The target is a single-stranded DNA-binding protein from Hyphomicrobiales, possibly just one domain of it, with this sequence: MFHASVYGRIGQDPVQRTSAAGNTWATASIACDIASEGGPPLWLSIVAFGKIAELLLRHDKGDLLSISGKLQVNRWRDRDGNQREQLQIIADTVISARTVRPAGGRKRQQPREEQQLNLA

The binder is a nanobody, which starts as: QVQLQESGGGLVQAGGSLRLSCAASGTGIFPLYRGWYRQAPGKERELVAGISINGYTEYADSVKSRFTISRDNAKNTVYLQMNSLKPEDTAVYYCAADTLQGEASPYWGQGTQVTVSS

Nothing here is tested at the bench: the structures and every effect on binding are a model's predictions. Numbering runs sequentially along each chain, without an antibody scheme.

The nanobody lies across the target's strands. In CDR1, Ile29 rests on target Asn74, while Leu32 and Tyr33 meet target Trp25. CDR2 gathers around target Phe49, and CDR3 reaches target Thr27, Asn74, Trp76 and Gln88. Each trial mutates the best nanobody so far, called the reference, which to begin with is this design.

Can you tell me whether Ile29Ser/Glu103Arg improves affinity for the target? No, predicted affinity drops sharply. The pair trades the packing of Ile29 on target Asn74 for a small hydroxyl group and reverses the charge at CDR3 position 103, which has no steady partner. No reliable complex emerges, so we cannot blame either mutation alone.

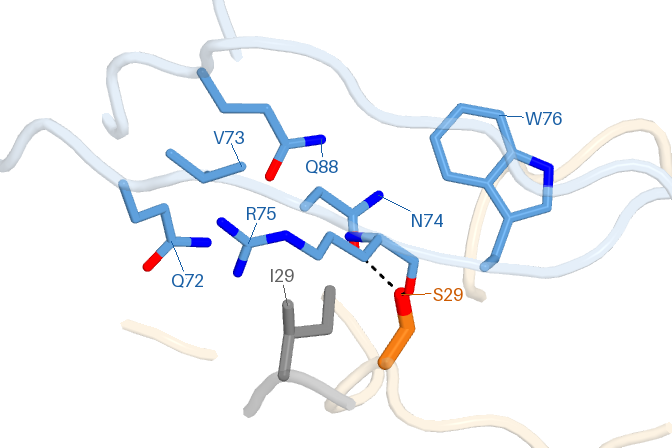
Ile29Ser near target Asn74, Arg75 and Trp76, with the old side chain gray, the new one orange and target residues blue. Each close-up shows one of several predicted models, with close polar atoms joined by dashes; a bond that most other predictions lack is treated as absent in the text.

Does Tyr33Ala/Glu103Arg undermine what the reference does well? Yes, the prediction is far worse. Alanine removes the ring that lies against target Trp25, and again the binder finds no convincing placement. Both setbacks include Arg103, but each also alters a CDR1 contact, so the cause stays open.

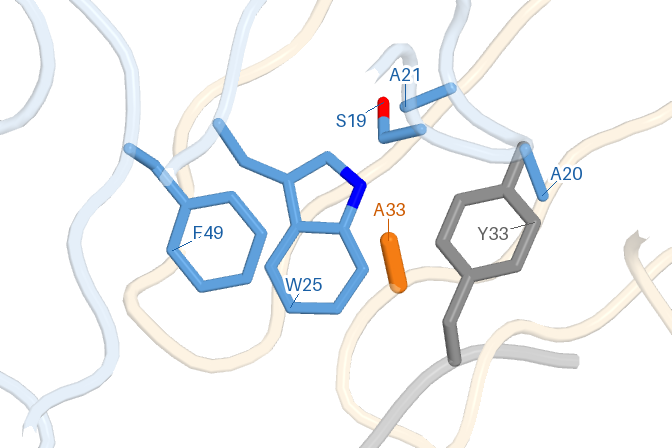
Tyr33Ala near target Ala20, Trp25 and Phe49.

Say whether Leu100Tyr/Gln101His raises binding. It doesn't; modelled binding falls steeply. In CDR3, Leu100 packs against target Thr27 and its backbone hydrogen-bonds to target Asn74, while Gln101 bonds to that asparagine and leans on target Trp76. Two rigid rings may fit poorly here, though the variant's position is too uncertain to tell.

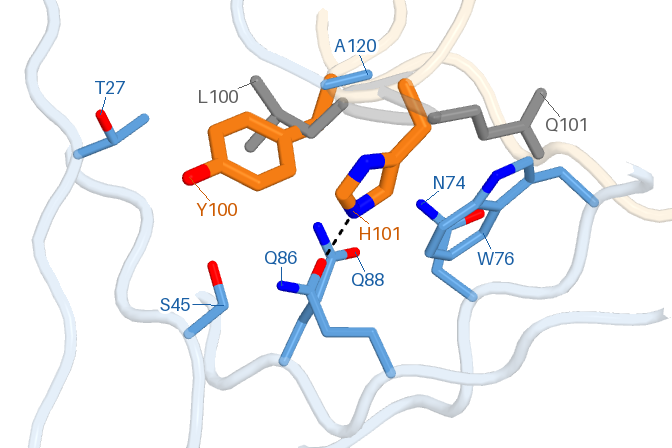
Leu100Tyr/Gln101His near target Thr27, Asn74 and Trp76.

Would you expect Ile29Leu/Gln101Leu to improve affinity? Computed affinity is much lower. Both original residues touch target Asn74. Leucine moves the branch point at 29 and cannot make the side-chain hydrogen bond at 101. Disturbing both contacts may be too much, but there is no dependable pose to check.

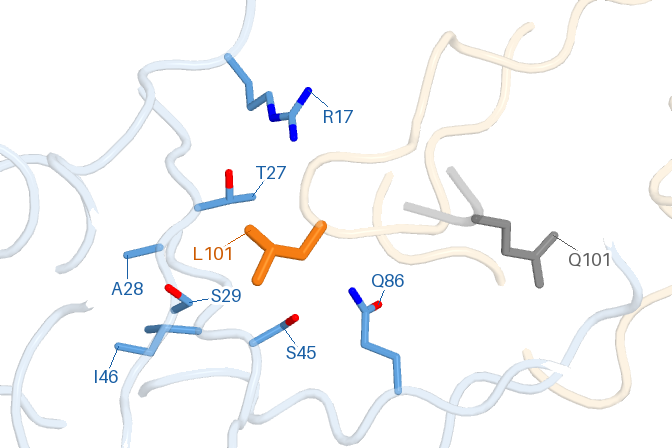
Gln101Leu, with the variant laid onto the earlier design's pose, near target Arg17, Thr27 and Ser45.

Does Ile29Ser/Ser105Ile undercut the reference? No, it is predicted to build on it. Where isoleucine only packed, Ser29 hydrogen-bonds to target Asn74 and pairs backbone to backbone with target Arg75, plausibly a better match for this polar stretch of strand. CDR3 position 105 has no steady contact before or after.

The binder also shifts: Tyr33 leaves target Trp25 and bonds to target Asn23, and Asn54 reaches target Ile90. Credit belongs to the pair, and both mutations enter the reference. Evidently Ser29 can be tolerated, despite the first trial.

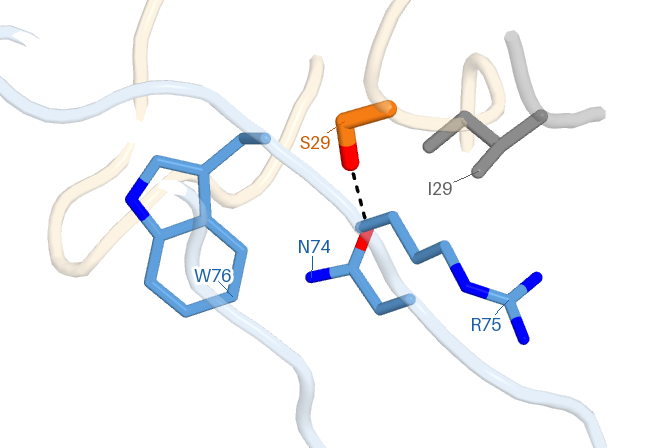
Ile29Ser, with the old binder laid onto the new pose, beside target Asn74, Arg75 and Trp76.

Say whether Ile53Val/Asn54Tyr strengthens binding. It doesn't; the model ranks it far lower and cannot place it with confidence. In CDR2, Ile53 covers target Phe49 and Ile90, and Asn54 also touches Ile90. Valine shortens one side chain while tyrosine greatly enlarges the next, which may spoil the fit to this hydrophobic patch.

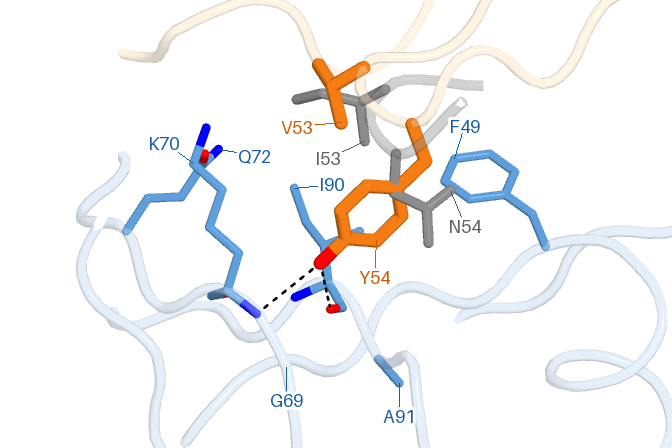
Ile53Val/Asn54Tyr near target Phe49 and Ile90.

Can you tell me whether Leu32Val/Pro106Leu improves affinity? No, predicted affinity drops a long way. Val32 still meets target Trp25 and Val47, while Leu106 loses proline's faint touch on target Ala20. The pose moves, and binder Tyr33 comes away from target Ser19, Asn23 and Phe49. A shorter side chain at 32 may seat the binder differently, though the CDR3 change could also contribute.

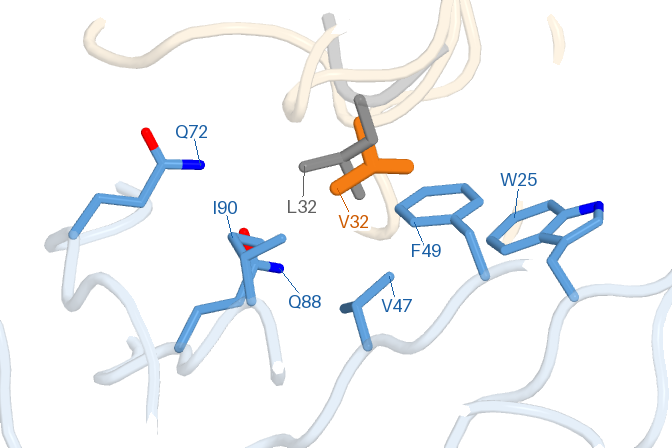
Leu32Val beside target Trp25 and Val47.

Does Tyr33Ala/Pro106Thr undermine the reference? No, it improves on it in the model. Tyr33 touches target Ser19, Ala21, Asn23 and Phe49, with a hydrogen bond to Asn23; alanine keeps only Phe49. Thr106 has no steady partner. Nearby, binder Asn54 moves from target Ile90 to Phe49, and binder Tyr56 from Phe49 to Asn23.

Lost contacts hardly explain a gain. Perhaps the smaller residue lets its neighbors settle, or removing proline frees CDR3. Both mutations are kept. Since Ala33 fared badly with Arg103 on the starting design, context appears to matter.

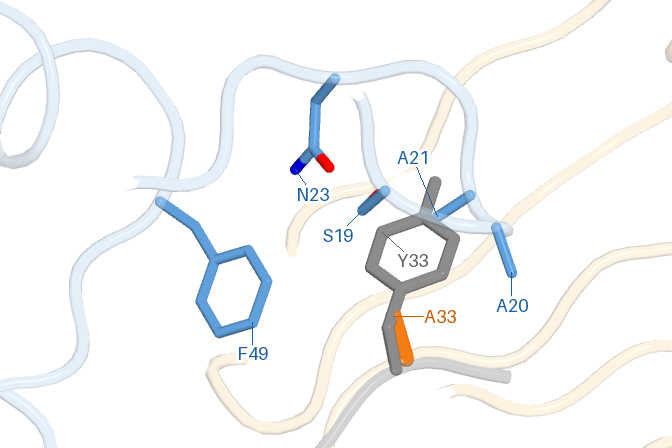
Tyr33Ala beside target Ser19, Ala21, Asn23 and Phe49.

Say whether Gly50Leu/Tyr56Phe raises binding. It doesn't; expected binding is far weaker. In CDR2, Gly50 grazes target Ala21, but leucine finds no stable contact. Residue 56, without its hydroxyl, leaves target Asn23 for target Phe49 and Gly50. The binder shifts, and its framework Tyr37 loses both packing and a hydrogen bond at target Ala20. Added bulk at binder position 50 may leave that loop too little room.

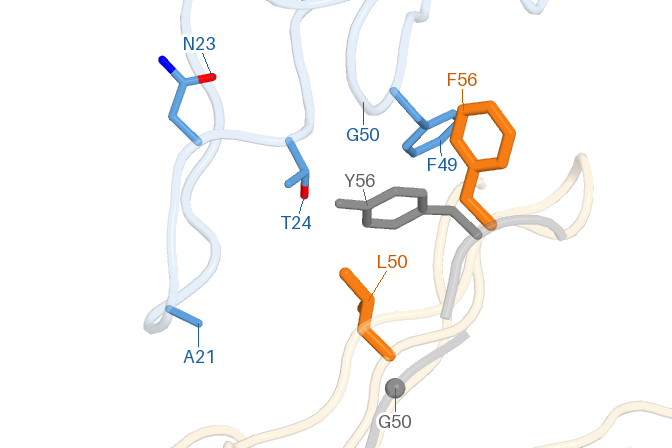
Gly50Leu/Tyr56Phe near target Ala21, Asn23, Phe49 and Gly50.

Would Leu32Phe/Asp98Leu improve affinity? No, computed affinity falls heavily. Phe32 keeps target Trp25 and Val47 and adds Phe49 and Ile90. In CDR3, however, Asp98 packs on target Ser19, Ala20 and Trp25 and hydrogen-bonds to the Ala20 backbone, and leucine retains none of this. Binder Tyr37 also lets go of Ala20 as the pose changes. Wider hydrophobic contact seemingly cannot repay the loss of this polar anchor.

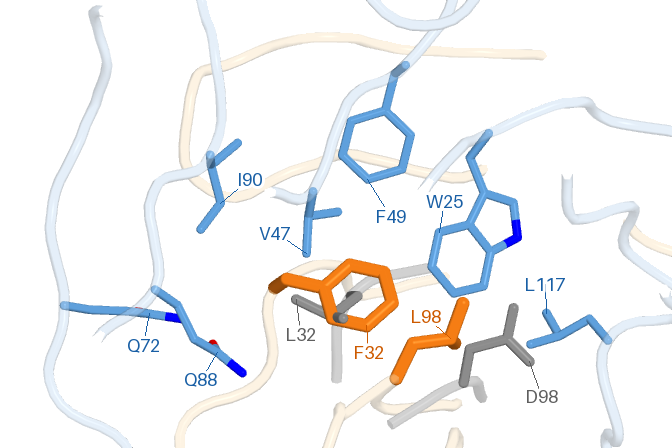
Leu32Phe/Asp98Leu with target Trp25, Val47, Phe49 and Ile90.

Does Ile51Leu/Glu58Tyr work against the reference? Yes, severely, by prediction. Both CDR2 positions only brush the target around Ala21, before and after. The damage shows elsewhere: the binder moves, Leu32 leaves target Trp25 and Val47, and Ser29 loses its backbone bond to target Arg75. The local contacts do not show why.

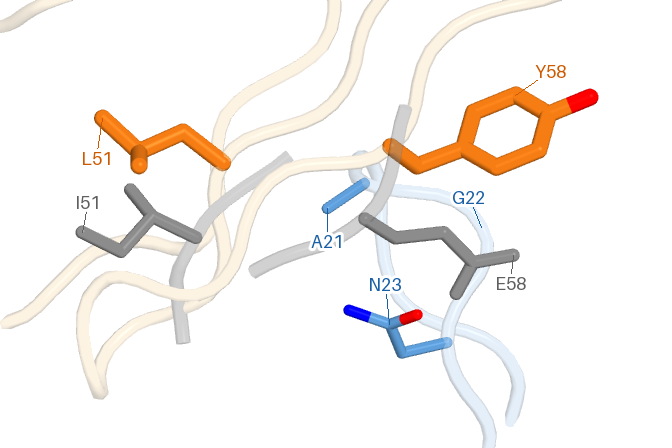
Ile51Leu/Glu58Tyr near target Ala21, Gly22 and Asn23.

Say whether Glu58Asn/Glu103Arg raises binding. It does, in the model. Glu58 merely skims target Ala21, Gly22 and Asn23, whereas Asn58 hydrogen-bonds to the Ala21 backbone, and binder Ser52 gains a bond to Asn23. A short, neutral amide, able to donate as well as accept hydrogen bonds, plausibly suits this turn.

The gain comes even though Ser29 loses its backbone bond to target Arg75, and the salt bridge that Glu103 has by now formed with target Arg79 disappears. Arg103 has no steady partner, so its own contribution is unclear. Both mutations join the reference.

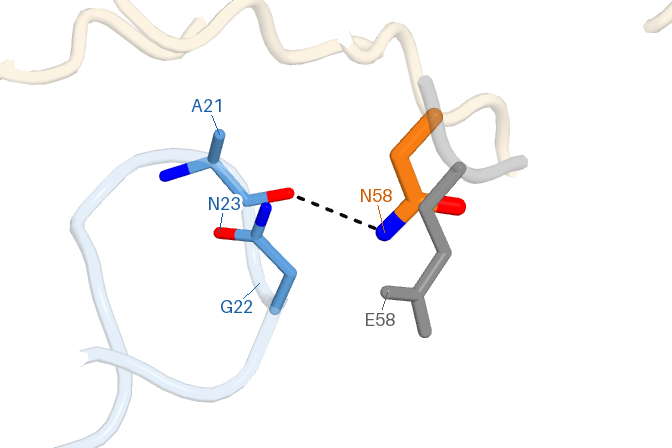
Glu58Asn beside target Ala21, Gly22 and Asn23.

Can you tell me whether Gly28Tyr/Gln101Ile improves affinity? No, predicted affinity drops. In CDR1, Tyr28 packs against target Arg75, which glycine hardly reached, and Ile101 keeps the contact with target Trp76. Binder Leu100 gains a backbone bond to target Gln88, but Ser52 loses its bond to target Asn23. That loss may matter, as may the reduced flexibility at 28.

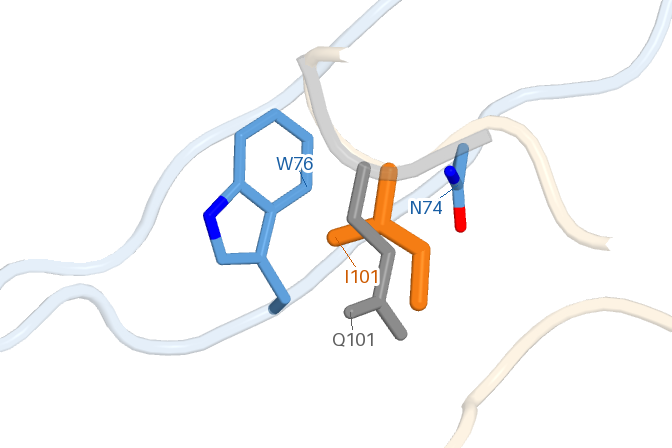
Gln101Ile beside target Asn74 and Trp76.

Does Ser52Ile/Gln101Leu undermine the reference? Yes, modelled binding weakens. Ile52 stays on target Phe49 but has no hydroxyl to bond with target Asn23, and binder Ile53 and Asn54 both lose Phe49. Leu101 touches target Asn74 as well as Trp76. The larger, branched residue at 52 may be crowding its neighbors off the ring.

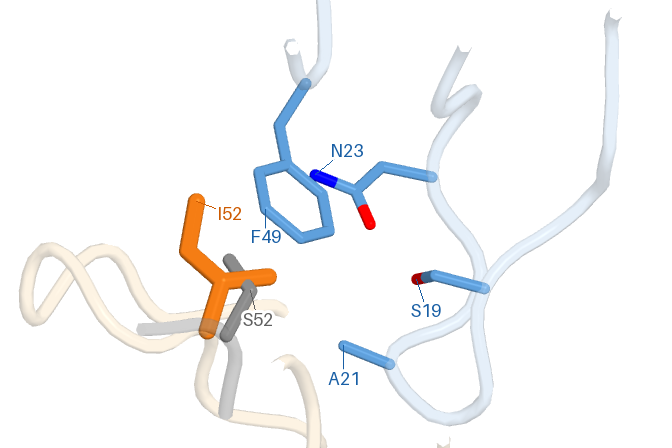
Ser52Ile beside target Asn23 and Phe49.

Say whether Gly28Asp/Gln101Leu raises binding. It doesn't; it is predicted to lower it. Asp28 stays at the fringe of target Arg75, forming no salt bridge despite the opposite charges. Leu101 again lies against target Asn74 and Trp76. The contacts do not explain the decline, though hydrophobic replacements at 101 keep turning up in weaker designs.

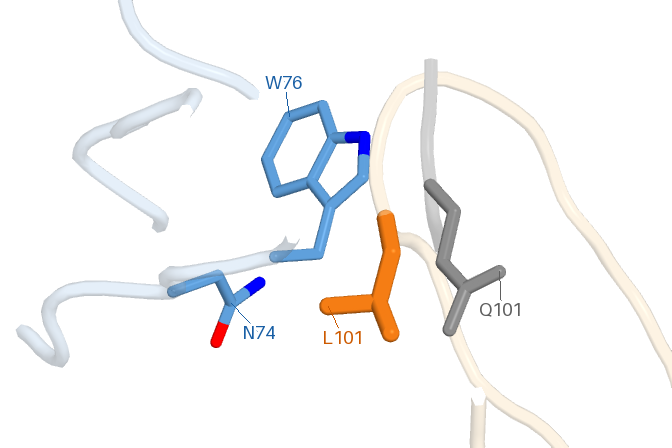
Gln101Leu beside target Asn74 and Trp76.

Would Ala33Lys/Ser52Lys improve affinity? No, the computed result is far poorer, with no trustworthy pose. Both small residues sit against target Phe49, and Ser52 also bonds to target Asn23. Two long, positively charged chains are probably hard to accommodate together against an aromatic ring.

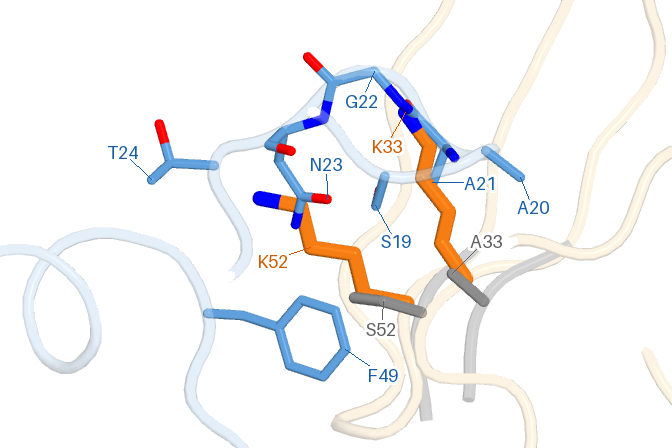
Ala33Lys/Ser52Lys, with the variant laid onto the earlier design's pose, near target Asn23 and Phe49.

Does Leu32Tyr/Ile51Phe undo what the reference does well? Yes, predicted binding suffers badly, and the placement becomes uncertain. Leu32 fits against target Trp25 and Val47, while Ile51 scarcely reaches target Ala21. Either ring could be too bulky. Valine, phenylalanine and tyrosine at 32 all appear in much weaker designs, suggesting that leucine's shape matters, though none is tested alone.

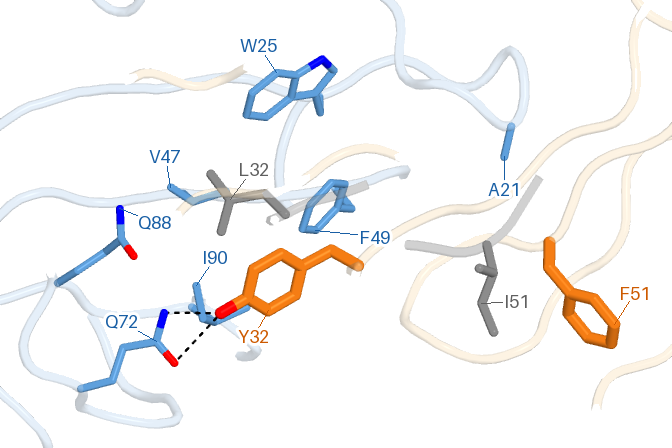
Leu32Tyr/Ile51Phe near target Ala21, Trp25 and Val47.

Say whether Ser52Gln/Tyr56Asn strengthens binding. It doesn't; expected binding declines. Gln52 packs against target Asn23 and Phe49 but lacks serine's hydrogen bond, and Asn56 gives up tyrosine's light touch on Asn23. Polarity alone seems insufficient at 52: serine's short reach may be what positions the bond.

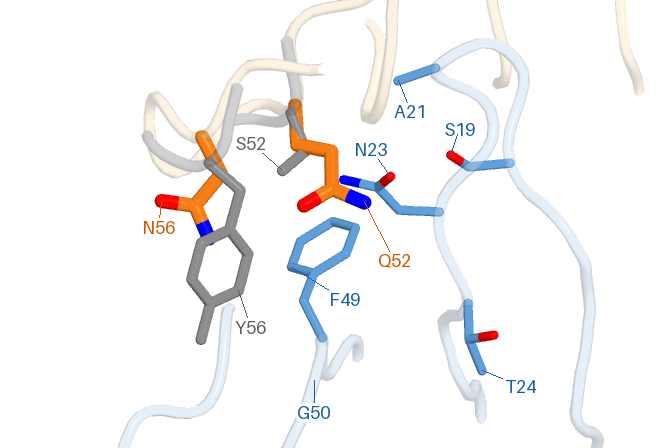
Ser52Gln/Tyr56Asn near target Asn23 and Phe49.

Can you tell me whether Asp98Arg/Gly102Tyr improves affinity? No, predicted affinity plunges, and no settled complex emerges. Arginine replaces the short acid that bonds to the backbone of target Ala20 with a long base, unsuited to accepting a hydrogen bond. Tyrosine adds bulk to CDR3 where Gly102 just grazes target Trp76. Either could be responsible, but like Leu98 before it, Arg98 removes the carboxylate that appears to hold the target loop.

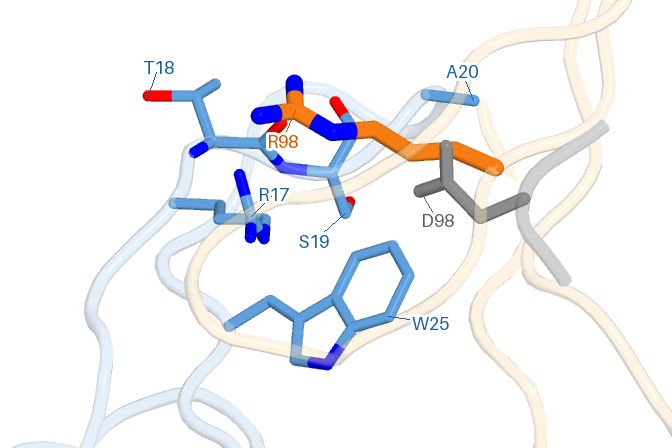
Asp98Arg, with the variant laid onto the earlier design's pose, near target Ser19, Ala20 and Trp25.

The best design overall carries Ile29Ser/Tyr33Ala/Glu58Asn/Glu103Arg/Ser105Ile/Pro106Thr. It is predicted to bind far better than the start, with a confidently modelled interface, and its sequence is: QVQLQESGGGLVQAGGSLRLSCAASGTGSFPLARGWYRQAPGKERELVAGISINGYTNYADSVKSRFTISRDNAKNTVYLQMNSLKPEDTAVYYCAADTLQGRAITYWGQGTQVTVSS

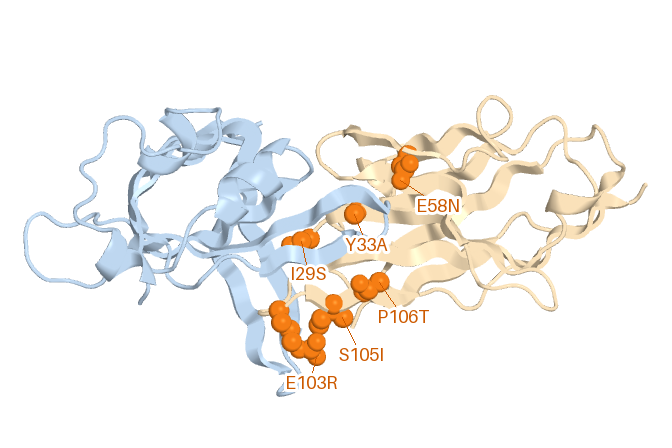
The whole final complex, with the target pale blue, the binder pale orange and side chains that differ from the start as orange spheres.

So what does this target want from a binder? Mutations come in pairs, so single-position preferences remain inferences. On the target's strands, the predictions favor closely fitted packing: binder Leu32 on Trp25 and Val47, binder Ile53 on Phe49 and Ile90, and the compact Ala33, Ser52 and Asn54 around Phe49. From CDR3, Leu100 rests on target Thr27 with a backbone bond to Asn74, Gln101 on target Trp76, and Ala104 on target Arg17 and Trp25.

Along the target's turn from Ser19 to Asn23, they favor well-placed hydrogen bonds: binder Asp98 and Tyr37 to the Ala20 backbone, Asn58 to the Ala21 backbone, and Ser52 to Asn23. The retained mutations at 29, 103, 105 and 106 make no firm contact in the final complex, so their roles are less certain.

The predictions discourage added bulk at binder positions 50 and 52, lysines beside target Phe49, resizing Leu32, replacing Asp98 and making position 101 hydrophobic. Above all, they favor keeping the polar hold on the turn together with the packing on the strands, even over mutations that add contacts elsewhere.